# Redesigning a minibinder against an HxlR-type protein

The target was an HTH hxlR-type domain-containing protein from Bacillota.

Target sequence: MKRRELSTIPCPIEYTIELLSGKWKMHVIWQVAKQGVIRFNELRRQLNGISNVMLAQTLQELEEAGVINRKQYNEVPPRVEYSLTDLGKGLLPVFHALEIWGKQCGWTYPERFPQSE

Starting binder: SELSEEEEKEYRDDFIFDILFEYLKKGPGEEPRRAAMEEVREIMDQLGVEVDEEEVEDMMDDIAEELEELQ

Computed backbone of the complex, before any changes:
């Protein structure tokens, strides 16, 4: 289902699942939340492996959904910044719950989990 | 502002990319590319910023290639 069809989803949880679906949406939201205000190239650097086009498309979808705000400063050269809207900030308790759930799964990150060892 | 040359180029490239993406996402072909270049020229002329059009064409090639991969 394309993002512009979100308004036709009758169930709030199904709407949210569709809105946040995809490899990069939640990563982008979380990174913007951590930085407060961030530029495109810095956001790309923080999200290792994302392409420019994928980041631009992800940001655009999140802006259209009202989650991220895009602000352009008409300086020389022009500067563009991204931040969470109030709606987007409403997702922060959700990220906190995901963190709690992840810790309950016993994930440990100072060391890798070797497949053969 | 007191931007370094590297920072200034980075901001300029971000802004140009944003313009190009808006046009090229509308579809493949020469018309979106021509419109994108015309908009870059117009805006950068208004701001007094020089633009390397060969570099802009290279950016459009990269964007178009990635958009095809997403489709």
């Amino acid at each position: 289902m394309k993002r512009r069809e979100l308004s036709t989803i009758p169930c709030p949880i199904e709407y949210t699942i569709e809105l946040l679906s995809g490899k990069w949406k939640m990563h982008v939201i979380w990174q913007v939340a951590k930085q407060g205000v961030i530029r495109f190239n810095e956001l790309r650097r923080q999200l290792n492996g994302i392409s420019n086009v994928m980041l631009a498309q992800t940001l655009q979808e999140l802006e259209e959904a009202g989650v991220i705000n895009r602000k352009q400063y008409n300086e020389v050269p022009p500067r563009v910044e991204y931040s969470l809207t109030d709606l987007g900030k409403g997702l922060l308790p959700v990220f906190h719950a995901l963190e709690i759930w992840g810790k309950q799964c016993g994930w440990t990150y100072p060391e890798r989990f070797p497949q053969s060892e | 502002s007191e931007l370094s040359e590297e920072e200034e180029k980075e901001y300029r490239d971000d802004f140009i990319f944003d313009i190009l993406f808006e046009y090229l996402k509308k579809g493949p072909g020469e018309e979106p590319r021509r419109a994108a270049m015309e908009e870059v020229r117009e805006i950068m002329d208004q701001l007094g910023v020089e633009v390397d059009e060969e570099e802009v064409e290279d950016m459009m090639d990269d964007i178009a290639e990635e958009l095809e991969e997403l489709q």

Every structure and verdict here came from predictions of the interface, with no experiment behind them.

## 1. Phe21Thr and Ile63Val

The opening swaps, Phe21Thr and Ile63Val, were disfavored by the calculation. Binder Phe21, on the first helix, had rested against target Ala56 and Gln57, and Ile63, on the third, against target Val53. The variant could not be placed reliably, so lost nonpolar bulk was only a plausible explanation. The starting design remained the reference, the one to beat.

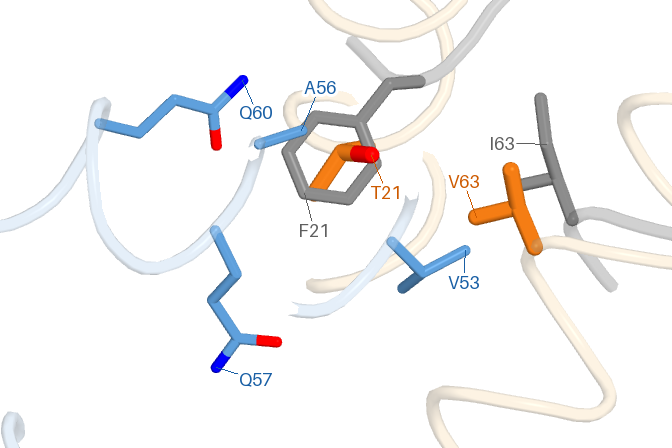
Phe21Thr and Ile63Val with target Val53, Ala56, Gln57 and Gln60, showing old side chains in gray, new ones in orange and target residues in blue. Each close-up shows one of several predicted models, with close polar atoms joined by dashes; some don't hold up in repeat predictions, and the text doesn't count them.

## 2. Glu8Arg and Asp14Glu

Next came Glu8Arg and Asp14Glu, both on the first helix, and the calculation strongly favored them. Binder position 8 traded contact with target Pro77 for a hydrogen bond to the Val76 backbone. At position 14, a salt bridge to target Arg39 and a hydrogen bond to Asn41 gave way to contact with Phe40 and a bond to the Asn41 backbone. Glutamate's extra reach may have helped, though either swap could have contributed. Both entered the reference.

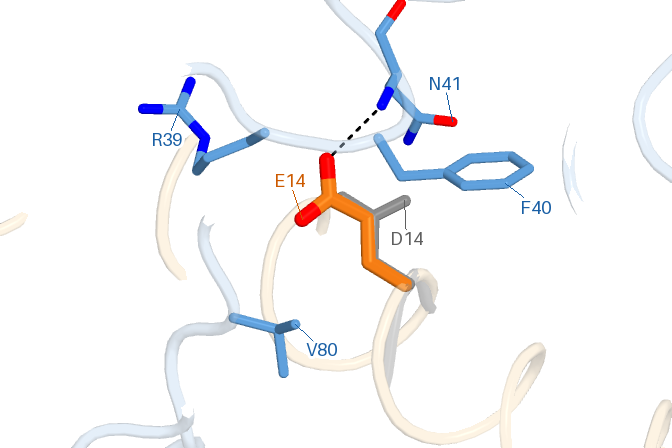
Asp14Glu with target Arg39, Phe40, Asn41 and Val80.

## 3. Glu10Asp and Ile63Leu

Glu10Asp with Ile63Leu was predicted to be tolerated, without advantage. On the binder's first helix, Asp10 kept the salt bridge to target Arg45, adding a bridge to Arg39 and a hydrogen bond to Asn41. But binder Leu63 only grazed target Val53, and binder Tyr11 lost its hydrogen bond to Arg39. Gains and losses perhaps cancelled, and neither swap was kept.

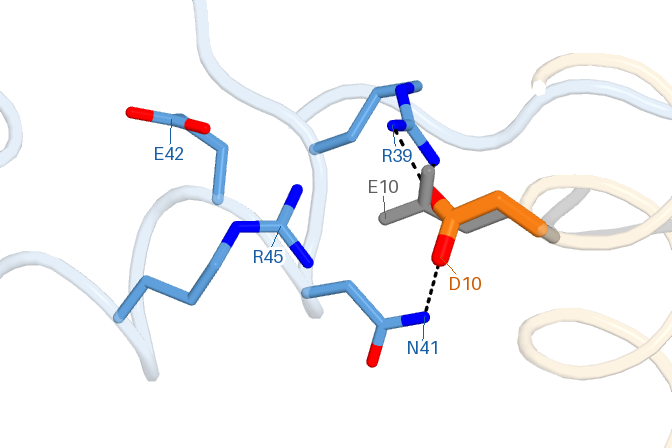
Glu10Asp with target Arg39, Asn41, Glu42 and Arg45.

## 4. Glu14Ala and Glu66Asp

Glu14Ala and Glu66Asp were predicted to be damaging, so the reference stood. Binder Ala14 made no lasting contact where glutamate had engaged target Phe40 and Asn41. On the third helix, Asp66 still touched target Val53 but lost the hydrogen bonds to its backbone and to Ser51. Both side chains had apparently become too short for their partners.

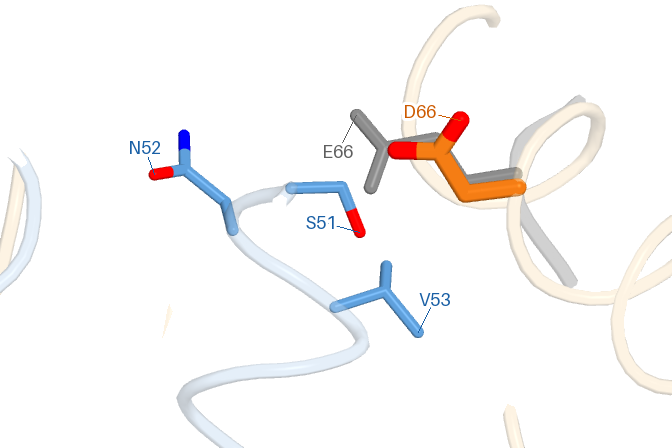
Glu66Asp with target Ser51, Asn52 and Val53.

## 5. Glu10Asp and Asp45Gly

Glu10Asp returned alongside Asp45Gly, and the calculation favored this pair, which joined the reference. Binder Asp10 again paired with target Arg39 and Arg45, and now bonded to Asn41 through both side chain and backbone. Hydrogen bonds from binder Tyr11 to Arg39 and from binder Glu66 to target Ser51 disappeared.

Position 45, on the binder's second helix, had no stable target contact before or after. The acid's fit between the arginines was therefore the more visible explanation, but it was never tested alone.

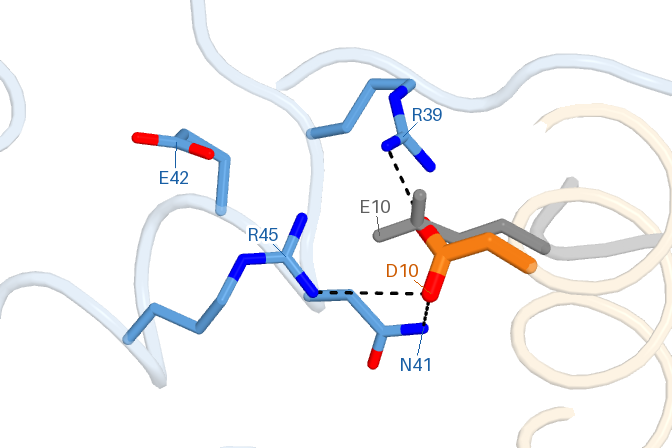
Glu10Asp beside target Arg39, Asn41, Glu42 and Arg45.

## 6. Arg12Glu and Glu14Asp

Arg12Glu and Glu14Asp were strongly disfavored by the calculation and discarded. Binder Arg12 had leaned on target Pro77, which Glu12 scarcely reached. Binder Asp14 retained the salt bridge to target Arg39 that Glu14 made in this reference, but lost Phe40, while binder Asp10 lost its backbone bond to Asn41. The shorter acid may have unsettled this whole network.

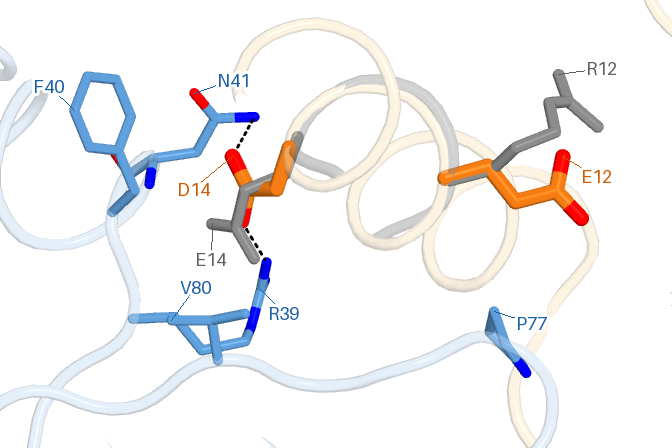
Glu14Asp and Arg12Glu with target Arg39, Phe40, Asn41, Pro77 and Val80.

## 7. Arg12Val and Ile63Leu

Arg12Val and Ile63Leu came out about neutral in the calculation, leaving the reference unchanged. Binder Val12 preserved the contact with target Pro77, suggesting that a positive charge was dispensable there. Binder Leu63 again only brushed target Val53. Elsewhere, small changes ran both ways: binder Glu66 regained its bond to target Ser51, for example, while binder Leu70 left target Met54.

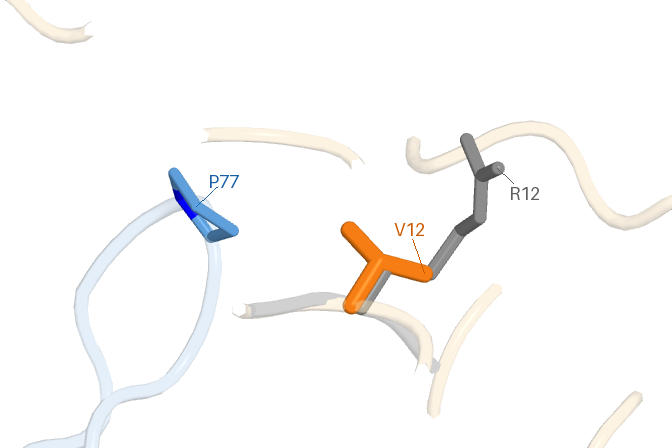
Arg12Val with target Pro77.

## 8. Phe21Tyr and Glu22Gln

This round paired Phe21Tyr with Glu22Gln, a combination predicted to be tolerated but not carried forward. Binder Phe21 had spanned target Val53, Ala56, Gln57 and Gln60, whereas tyrosine held only Ala56. Binder Gln22 lost the hydrogen bond to Gln60. These thinner contacts did not explain the level result.

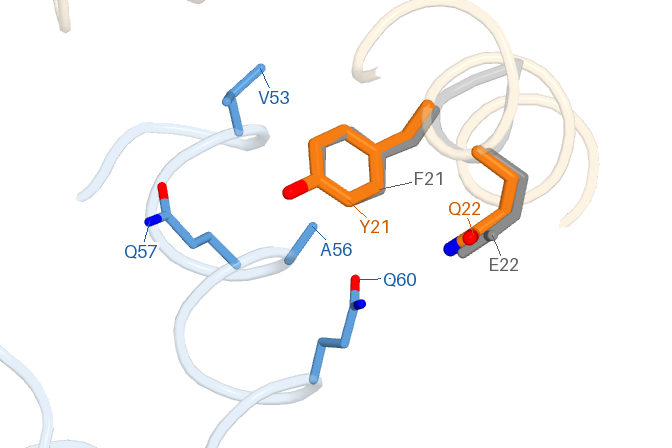
Phe21Tyr and Glu22Gln with target Val53, Ala56, Gln57 and Gln60.

## 9. Phe15Leu and Phe17Asn

Phe15Leu and Phe17Asn were predicted to be severely damaging, and both were dropped. From the binder's first helix, Phe15 had covered target Gln72, Pro78 and Val80, while Phe17 lay against target Phe40, Asn52, Val53 and Ala56. No trustworthy arrangement emerged for the variant. The rings probably anchored the helix on these largely nonpolar patches, although their separate importance remained unknown.

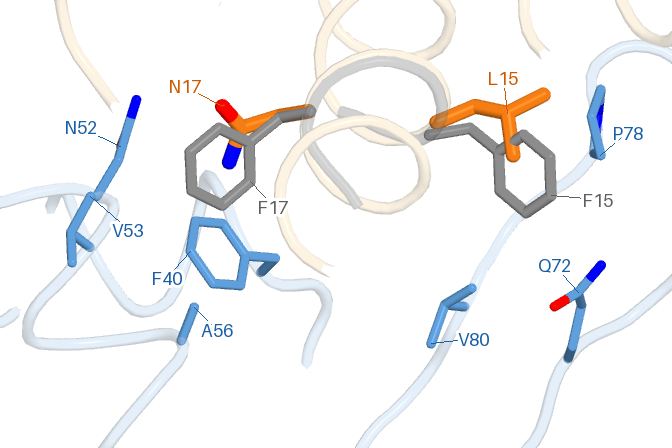
Phe17Asn and Phe15Leu with target Phe40, Asn52, Val53, Ala56, Gln72, Pro78 and Val80.

## 10. Asp18Asn and Glu66Leu

With Asp18Asn and Glu66Leu, the design was disfavored by the calculation, and the reference held. Binder Asp18 had formed a salt bridge with target Arg70; asparagine, similar in size but uncharged, merely skimmed target Phe40. Binder Leu66 touched target Ser51 and Val53 but gave up the hydrogen bond to the Val53 backbone. Either lost polar interaction could have mattered.

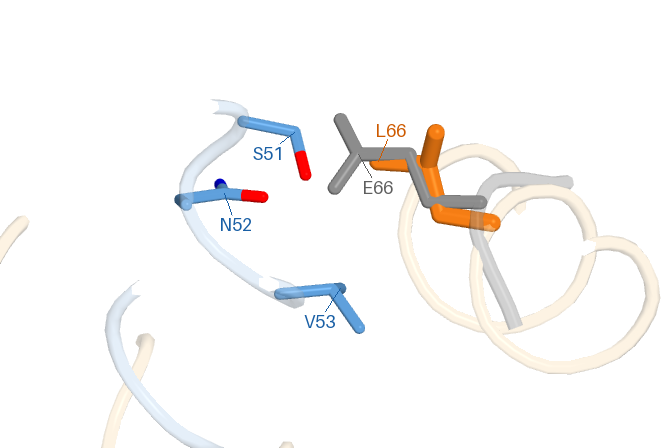
Glu66Leu with target Ser51, Asn52 and Val53.

## 11. Asp18Glu and Glu22Asn

Asp18Glu and Glu22Asn were predicted to be advantageous, and the variant became the reference. The partners stayed the same: binder Glu18 formed a salt bridge with target Arg70, and binder Asn22 a hydrogen bond with target Gln60. The new lengths may have suited those interactions better, but the contacts alone did not account for the gain.

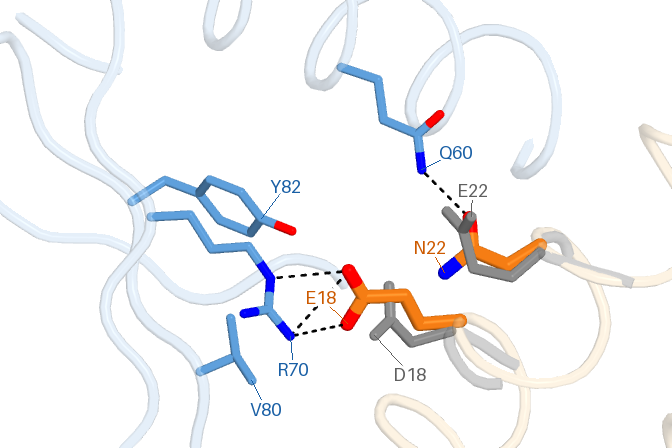
Asp18Glu and Glu22Asn with target Gln60, Arg70, Val80 and Tyr82.

## 12. Arg8Glu and Glu18Pro

Arg8Glu and Glu18Pro followed, and the calculation disfavored them heavily. Binder position 8 let go of target Pro77, and position 18 of target Arg70. Binder Asp10 also lost its bridge to target Arg45. Proline lacks the backbone hydrogen a helix relies on, so it may have distorted the first helix as well as removing a charge. Neither swap survived.

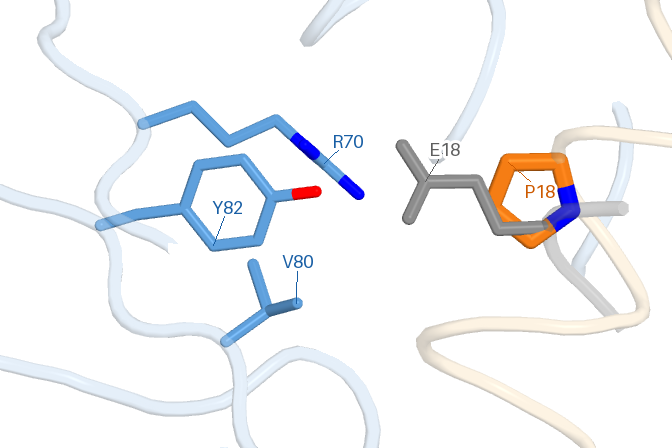
Glu18Pro with target Arg70, Val80 and Tyr82.

## 13. Phe15Val and Glu18Gln

Phe15Val plus Glu18Gln was predicted to be damaging and was set aside. Binder Val15 kept target Pro78 and picked up Arg79, but lost Gln72 and Val80. Binder Gln18 replaced the salt bridge with hydrogen bonds to target Arg70 and Tyr82, and touched Val80. Fresh contacts appeared elsewhere too, yet seemingly could not make up for losing the ring and the charge together.

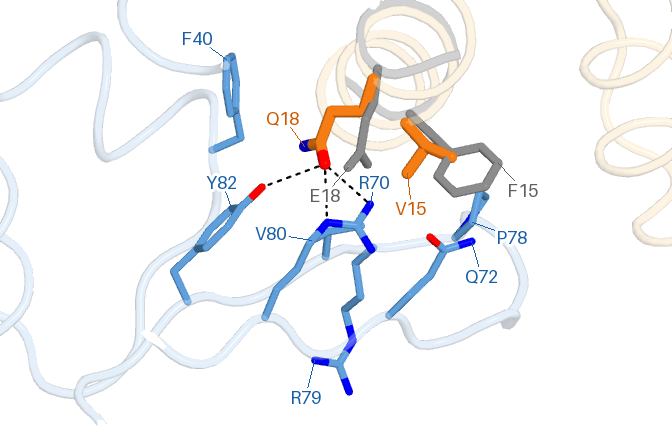
Phe15Val and Glu18Gln with target Phe40, Arg70, Gln72, Pro78, Arg79, Val80 and Tyr82.

## 14. Arg8Val and Asp10Trp

For Arg8Val and Asp10Trp, the predicted damage was large, and the reference stayed. Binder Val8 still met target Pro77. Binder Trp10, however, only lay against target Asn41, without the former hydrogen bonds or the bridges to Arg39 and Arg45. Binder Glu14 lost Arg39 too. A bulky, neutral ring likely suited this positively charged patch poorly.

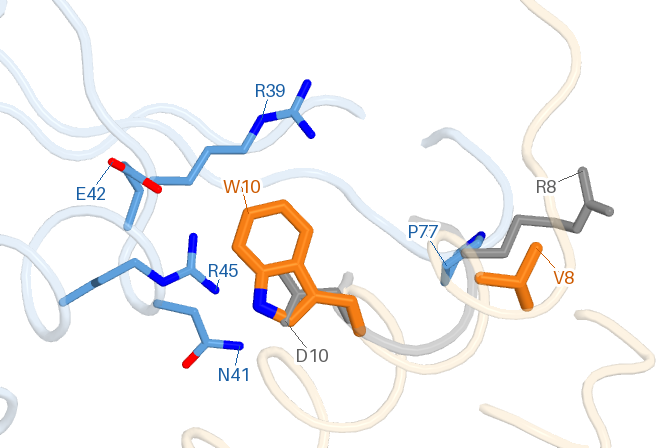
Asp10Trp and Arg8Val with target Arg39, Asn41, Glu42, Arg45 and Pro77.

## 15. Glu14Asp and Leu67Phe

Glu14Asp and Leu67Phe were disfavored by the calculation and not retained. Binder Asp14 kept most of glutamate's interactions, including the salt bridge to target Arg39, but no longer nestled against that arginine. On the third helix, Phe67 touched target Val53 as leucine had. Such modest differences left the cause unclear.

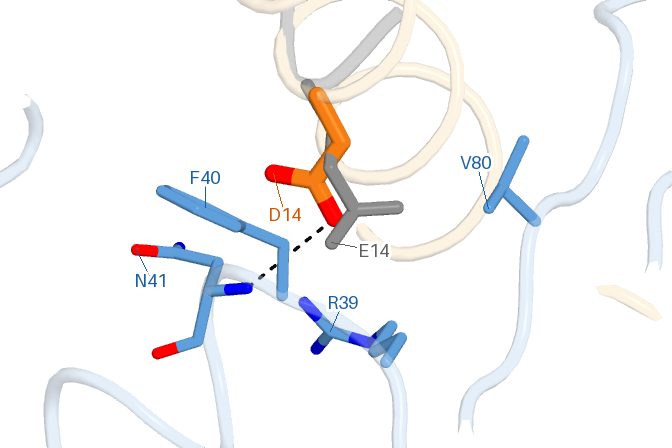
Glu14Asp with target Arg39, Phe40, Asn41 and Val80.

## 16. Leu3Ile and Asn22Asp

Together, Leu3Ile and Asn22Asp were predicted to be damaging, so neither was adopted. Binder position 3, in a loop, lost its faint contact with target Pro77. Binder Asp22 still bonded to target Gln60, while farther along the helix Asp10 lost its bridge to target Arg45. That indirect loss may have mattered, since the local contacts explained little.

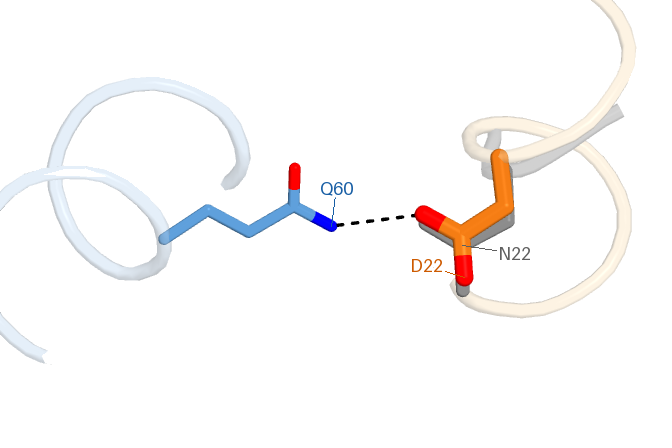
Asn22Asp with target Gln60.

## 17. Glu14Asp and Glu18Asp

Shortening two acids with Glu14Asp and Glu18Asp was strongly disfavored by the calculation, and the reference remained. Binder Asp18 still paired with target Arg70, but binder Asp14 lost target Arg39, and binder Phe15 slipped off target Val80. With the charges unchanged, reach and geometry were the likely cause.

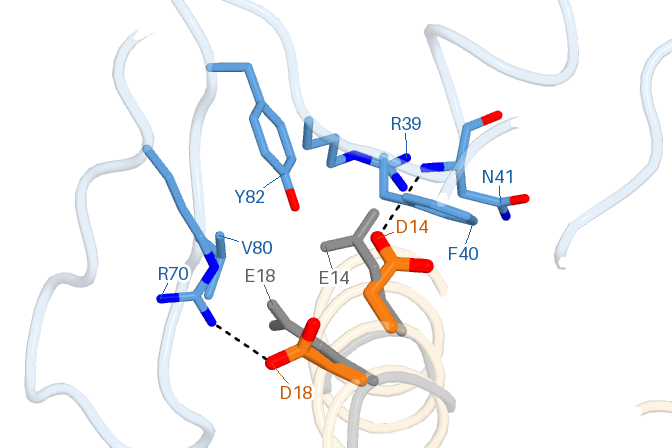
Glu14Asp and Glu18Asp with target Arg39, Phe40, Asn41, Arg70, Val80 and Tyr82.

## What the predictions favored

The best design was the reference from round 11, which the calculation strongly favored over the start and modelled with confidence. It carried Glu8Arg, Glu10Asp, Asp14Glu, Asp18Glu, Glu22Asn and Asp45Gly.

Final binder: SELSEEERKDYRDEFIFEILFNYLKKGPGEEPRRAAMEEVREIMGQLGVEVDEEEVEDMMDDIAEELEELQ

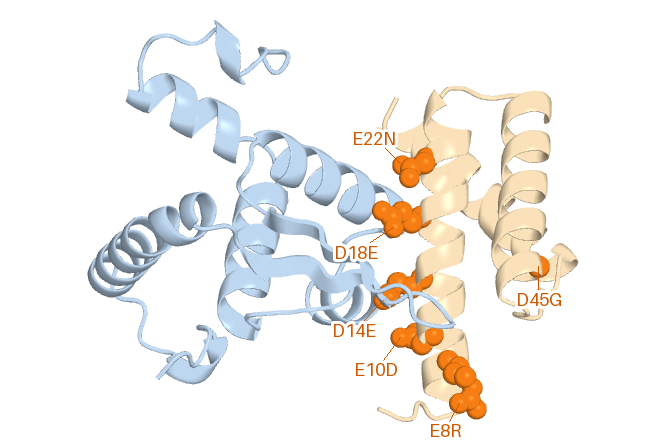
The final complex, with the target in pale blue, the binder in pale orange and side chains that differ from the start as orange spheres.

The predictions favored a first helix that offered acids to the target's arginines: Asp10 to Arg39 and Arg45, Glu14 to Arg39 and the Asn41 backbone, and Glu18 to Arg70. Length appeared to matter, since every return to Asp14 was disfavored, though always alongside another swap.

Around those acids, binder Phe15 covered target Pro78 and Val80, while binder Phe17 and Phe21 covered the surface around target Val53 and Ala56. Neutral Asn22 supplied a hydrogen bond to target Gln60. The binder's third helix added nonpolar support, with Ile63 and Leu67 against target Val53 and Leu70 against target Met54.

Because swaps came in pairs, each positional preference remained an inference. Within that limit, the predictions argued against neutralizing the acids at 10, 14 and 18, shortening Glu14, replacing the interface phenylalanines with smaller side chains, or putting proline in the middle of the first helix.